The binder covers a patch of a Paenibacillus response regulatory domain-containing protein where a helix, hydrophobic at one end and basic at the other, lies beside a proline-containing loop. It is a minibinder of 67 residues, and meets this surface mainly through its second and fourth helices and its N-terminal loop. All structures and outcomes described here are computed predictions, not laboratory measurements.

Target sequence: MNILIIDDDFIIKGGVKRTLMKNFPDLNVYEASSTKEALVIMEVDHMDIILTDIIMPGMDGMTFIETYRNRFLDTQWIVMTGLSGNIYLRKAMQLGVKDYLLKPFSKSELSETISKLINSTESSN

Starting binder sequence: SKFSYPNLTDEQLAEVTRLFDEYVGEGSTSEQIFYRILAKIPDIAEDDDAEDDLYSFLDRLIVRHEQ

Predicted starting complex, target first:
Amino acid sequence: MNILIIDDDFIIKGGVKRTLMKNFPDLNVYEASSTKEALVIMEVDHMDIILTDIIMPGMDGMTFIETYRNRFLDTQWIVMTGLSGNIYLRKAMQLGVKDYLLKPFSKSELSETISKLINSTESSN
Amino acid sequence: SKFSYPNLTDEQLAEVTRLFDEYVGEGSTSEQIFYRILAKIPDIAEDDDAEDDLYSFLDRLIVRHEQ
Repeated sequence: MNILIIDDDFIIKGGVKRTLMKNFPDLNVYEASSTKEALVIMEVDHMDIILTDIIMPGMDGMTFIETYRNRFLDTQWIVMTGLSGNIYLRKAMQLGVKDYLLKPFSKSELSETISKLINSTESSN
Repeated sequence: SKFSYPNLTDEQLAEVTRLFDEYVGEGSTSEQIFYRILAKIPDIAEDDDAEDDLYSFLDRLIVRHEQ
């Protein structure tokens, strides 16, 4: 099972990756600093889960989800957002985003969100 | 609070906060901030659990600074 973390911030992305690798050792964790870098990865490997920031330089995460969700139908999307990005959450849910994380989020909040998604996917099989 | 840093001492948390504020004020990127802090407090890099707490603590500082 593959997860892609999309965030331009080194510390946020690195902390998420370390938490996921420790708590979900069977996940293959990928990271990208931009939507352009993310697309290169997504075209080579299937991502089961995408955890993306909404506010990024260049193509913002909302435009990214809206443009590509129908090309990657077996991918589950989770958004990360701070206070400034919170105004986009309603639209993200309308686009079929599975869940969200409000920055700053704890290691346990991240792990619970990912665990809930993994268990939901396994149940539907 | 839902945040705890059991693998960092209060002295280390205070020093990380001081260094973060200095390096943000200099215009350092988050990557530069992370590695400059590790260079100043190398004991954190020697303990994987301390390094995890450093990521979590710096994440909080970054989010607060952006607000």

## F3L

In the binder's N-terminal loop, F3 rests against target P104, F105 and S106. Its replacement with leucine probably means a loss in predicted affinity relative to the starting design. L3 still reaches P104 and S106 but not F105, and binder K2 loses its salt bridge to target E109. The aromatic ring may hold the whole loop in place, and F3 is kept.

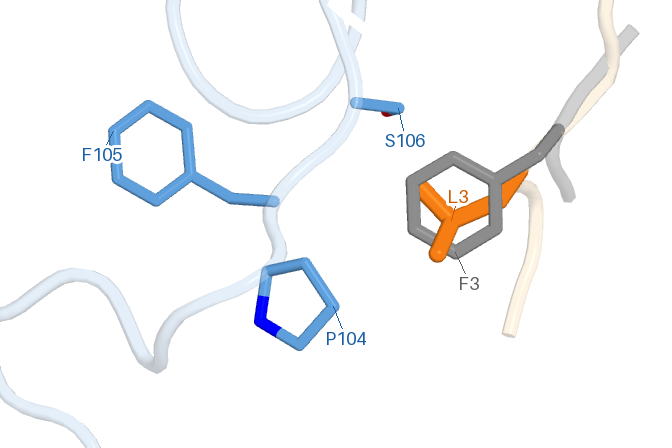
F3L beside target P104, F105 and S106, with the old side chain in gray, the new one in orange and target residues in blue. The close-ups each come from a single predicted structure, whose polar contacts are dashed; the text goes by what most predictions agree on, which may be fewer bonds.

## E31F

Binder E31, in helix 2, lies against target F10. Incorporating E31F is predicted to reduce affinity sharply. The mutant cannot be placed reliably on the target, so no new contacts explain the loss. Pairing two aromatic rings is chemically plausible, but this position appears to need something other than added hydrophobic surface.

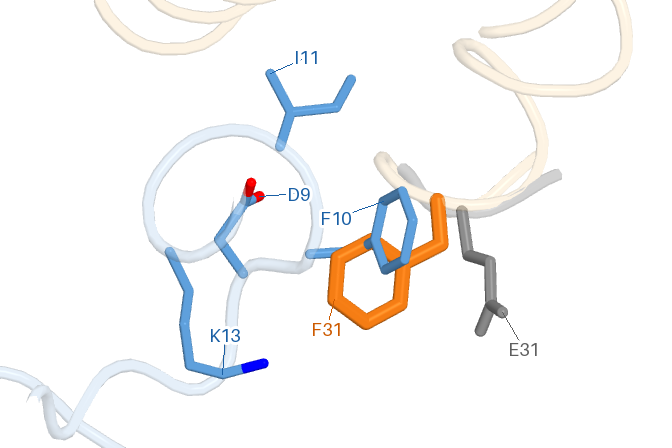
E31F overlaid on the earlier pose, near target D9, F10, I11 and K13.

## Y35W

One turn further along binder helix 2, Y35 also touches target F10. Y35W is expected to lower affinity for the target greatly, and yields no dependable bound structure. Tryptophan remains aromatic but is bulkier and lacks the hydroxyl, and either difference could disturb the fit around F10.

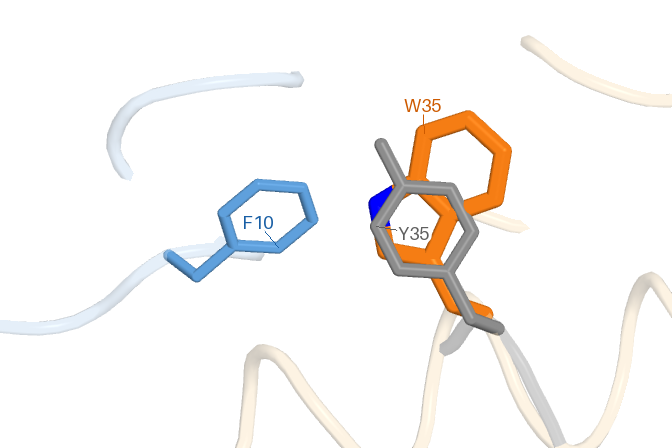
Y35W overlaid on the earlier pose, beside target F10.

## L58F

In binder helix 4, L58 contacts target I11. L58F is predicted to be strongly affinity-reducing, and the mutant's position on the target is uncertain. Binder F34, Y55 and I62 also gather around I11, so leucine may fit a closely packed cluster in a way that a rigid ring cannot.

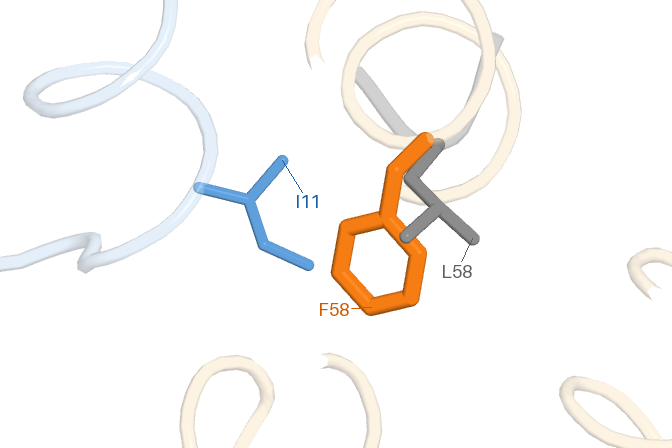
L58F overlaid on the earlier pose, beside target I11.

## E31N

The starting design remains the best design so far, and E31N gives it a shorter, neutral side chain where glutamate meets target F10. The predicted result is a large loss in affinity. No trustworthy complex emerges. Since a small amide fails as the aromatic ring does, glutamate's length, its charge or its compatibility with a helix may matter.

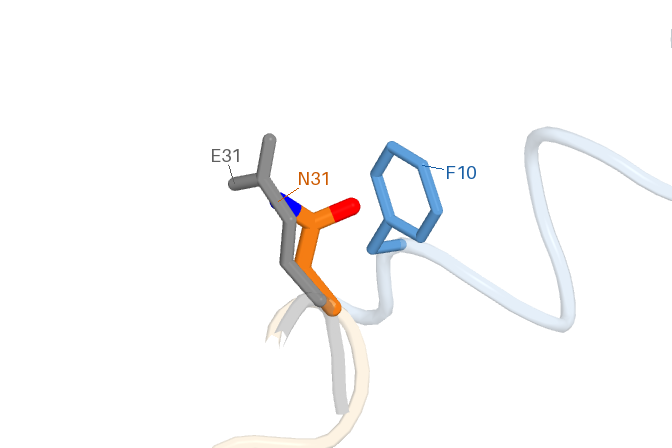
E31N overlaid on the earlier pose, beside target F10.

## D49E

Binder D49, in helix 4, only grazes target K22. Incorporating D49E, which keeps the charge and adds one methylene, is predicted to reduce affinity severely. The binding mode is left unresolved, and the marginal original contact does not explain so large an effect.

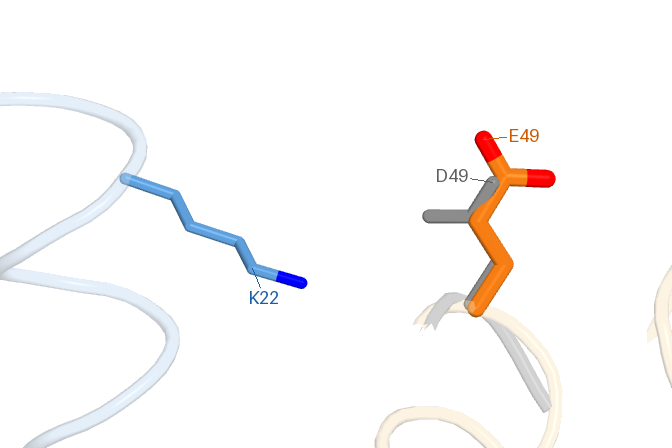
D49E overlaid on the earlier pose, near target K22.

## F34Y

From binder helix 2, F34 spans target F10 and I11. F34Y is expected to lower affinity for the target substantially, and the modelled complex becomes unreliable. The only addition is a hydroxyl, which may be costly to bury among hydrophobic side chains without a hydrogen-bonding partner.

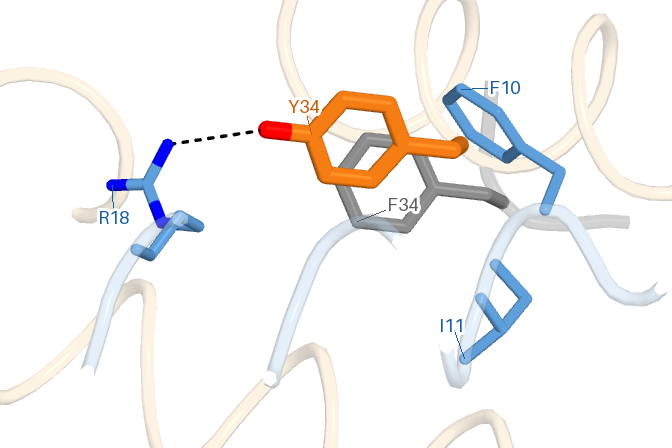
F34Y with target F10, I11 and R18.

## E51Y

Binder E51, in helix 4, lies along target R18 and forms a salt bridge with it. The prediction marks E51Y as strongly affinity-reducing, with no well-defined placement for the mutant. Tyrosine can stack against arginine but cannot balance its charge, which suggests that the ion pair matters here.

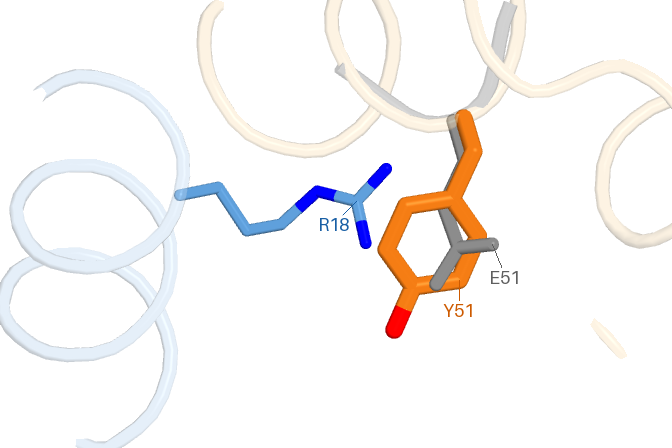
E51Y overlaid on the earlier pose, beside target R18.

## I62V

I62V, again made in the starting design, removes one carbon from a helix 4 side chain that touches target I11. The modelling points to a probable gain in affinity.

V62 contacts both I11 and I12 of the target, and nearby interactions shift. Binder D59 now touches I11 and hydrogen-bonds to the I12 backbone, while the hydrogen bond from binder S30 to the target backbone moves from F10 to I11. The smaller side chain may let the binder settle more closely over this hydrophobic ridge. The mutant becomes the best design so far.

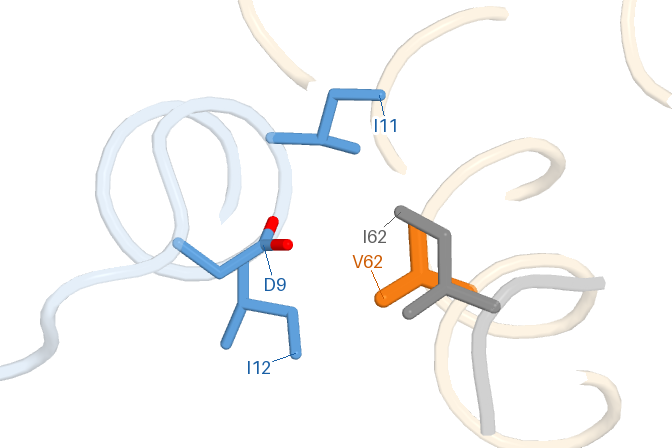
I62V with target D9, I11 and I12.

## L58D

With V62 in place, L58D substitutes a short acid for the helix 4 leucine that meets target I11. Incorporating it is predicted to reduce affinity drastically, and no credible bound arrangement is found. A carboxylate would probably lose the hydrophobic contact and be costly to strip of water. Together with L58F, this suggests a need for both leucine's shape and its nonpolar character.

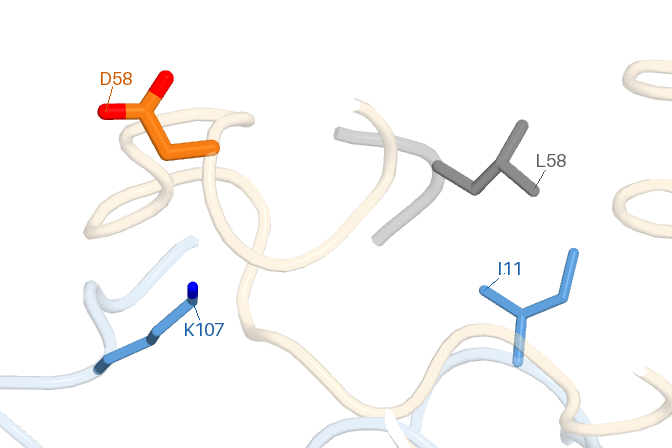
L58D overlaid on the earlier pose, near target I11 and K107.

## D59H

In the best design so far, D59 of helix 4 touches target I11 and I12 and hydrogen-bonds to the I12 backbone. D59H is expected to raise affinity for the target greatly.

H59 gives up the I11 contact and the hydrogen bond, but stays against I12 and reaches target P104 and F105. Binder D49 also gains a salt bridge to target K22. A longer, largely neutral side chain probably suits this nonpolar junction between helix and loop better than a short acid does. I62V/D59H is carried forward.

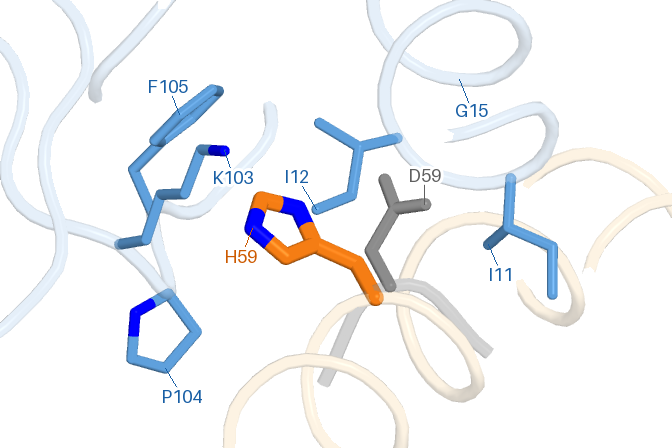
D59H among target I11, I12, G15, K103, P104 and F105.

## H59Q

H59Q exchanges the binder ring that contacts target I12, P104 and F105 for a flexible amide. It is predicted to be roughly affinity-neutral. Q59 loses I12, but touches P104 and hydrogen-bonds to the F105 backbone. The advantage over aspartate therefore seems to come from reaching the loop or shedding the negative charge, with no strict need for a ring. H59 is retained.

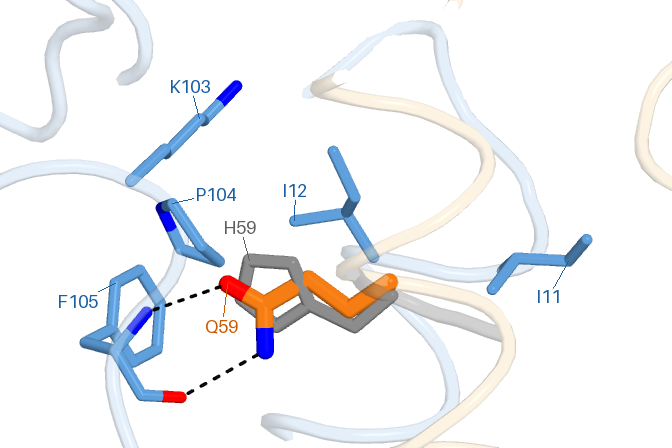
H59Q among target I11, I12, K103, P104 and F105.

## R60T

Next along binder helix 4, R60 leans on target P104. R60T probably makes no real difference to predicted affinity. T60 keeps the P104 contact, implying that arginine's length and charge contribute little. The best design so far is unchanged.

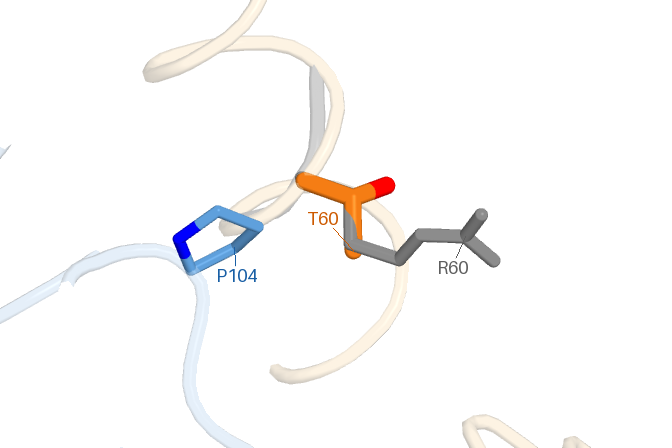
R60T beside target P104.

## E66R

Near the end of binder helix 4, E66 sits close to another acid, target D9. Incorporating E66R is predicted to leave affinity about the same. R66 forms a salt bridge with D9 but approaches the positive target K103, and binder V62 loses contact with target I12. One repulsion appears to be traded for another, and the replacement is not adopted.

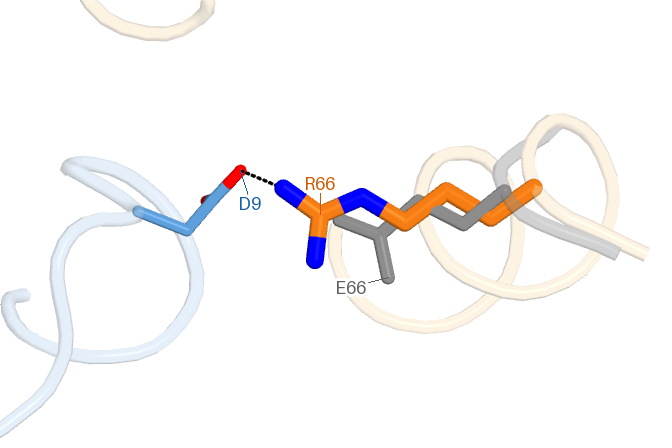
E66R beside target D9.

## E31T

E31T puts a small, branched, polar residue where binder helix 2 touches target F10. It is expected to lower affinity for the target sharply, and the mutant has no convincing docked structure. All three replacements of E31 remove its charge and favor a helix less, so either property could be responsible. The F10 contact alone does not explain this sensitivity.

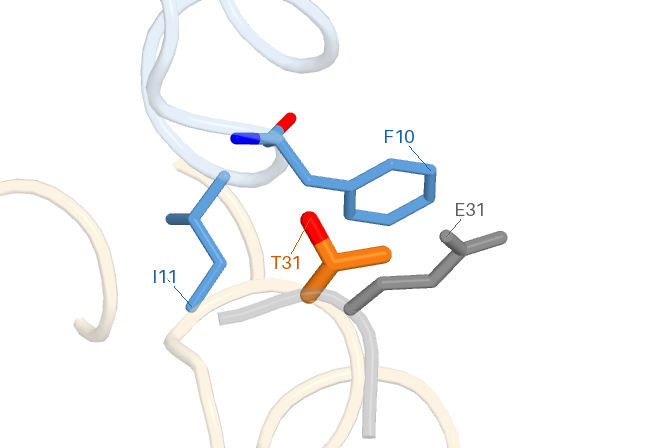
E31T overlaid on the earlier pose, near target F10 and I11.

## K2W

In the best design so far, loop residue K2 hydrogen-bonds to the backbone of target P104 and lies against target E109 in a salt bridge. K2W is predicted to be essentially affinity-neutral. W2 merely brushes target S106, while binder D49 loses its salt bridge to target K22 and binder V62 its contact with target I12. These interactions may be dispensable, although the contacts do not show why losing them costs so little. K2 stays.

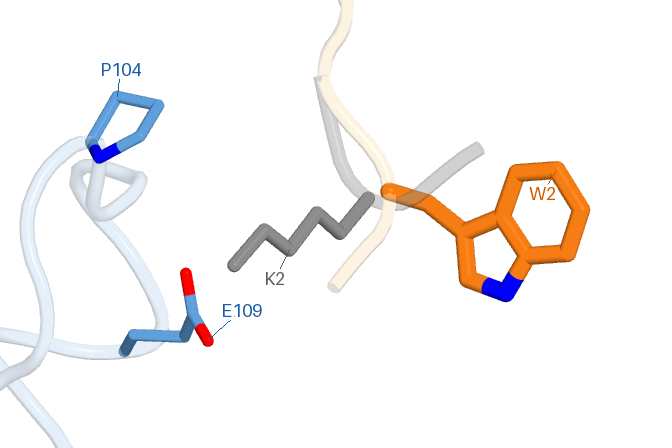
K2W with target P104 and E109.

## What the target favors

The best design overall is I62V/D59H, which has a confidently modelled interface and is predicted to bind far better than the starting design.

Final binder sequence: SKFSYPNLTDEQLAEVTRLFDEYVGEGSTSEQIFYRILAKIPDIAEDDDAEDDLYSFLHRLVVRHEQ

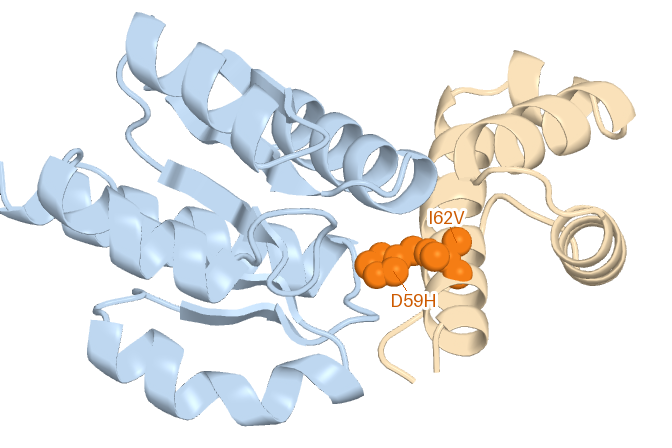
The whole final complex, with the target in pale blue, the binder in pale orange and the I62V/D59H side chains as orange spheres.

The predictions favor a close fit around target F10, I11 and I12. On the binder this means E31, F34 and Y35 against F10, leucine at 58 against I11, and the compact valine at 62. Position 59 does best with histidine or glutamine, largely neutral residues that reach target P104 and F105, and phenylalanine is preferred to leucine at position 3 against the same loop. Target R18 and K22 are best met by the binder's existing acids, including D49 and E51. Binder S30, D48, D52, D53, Y55 and V63 also make contacts, but their importance is untested.

Binder positions 2, 60 and 66 each tolerate a very different side chain, without predicted benefit. Elsewhere, the predictions argue against enlarging the residues around target F10 and I11, placing an acid at binder position 58 or 59, lengthening D49, or giving up the glutamates at 31 and 51.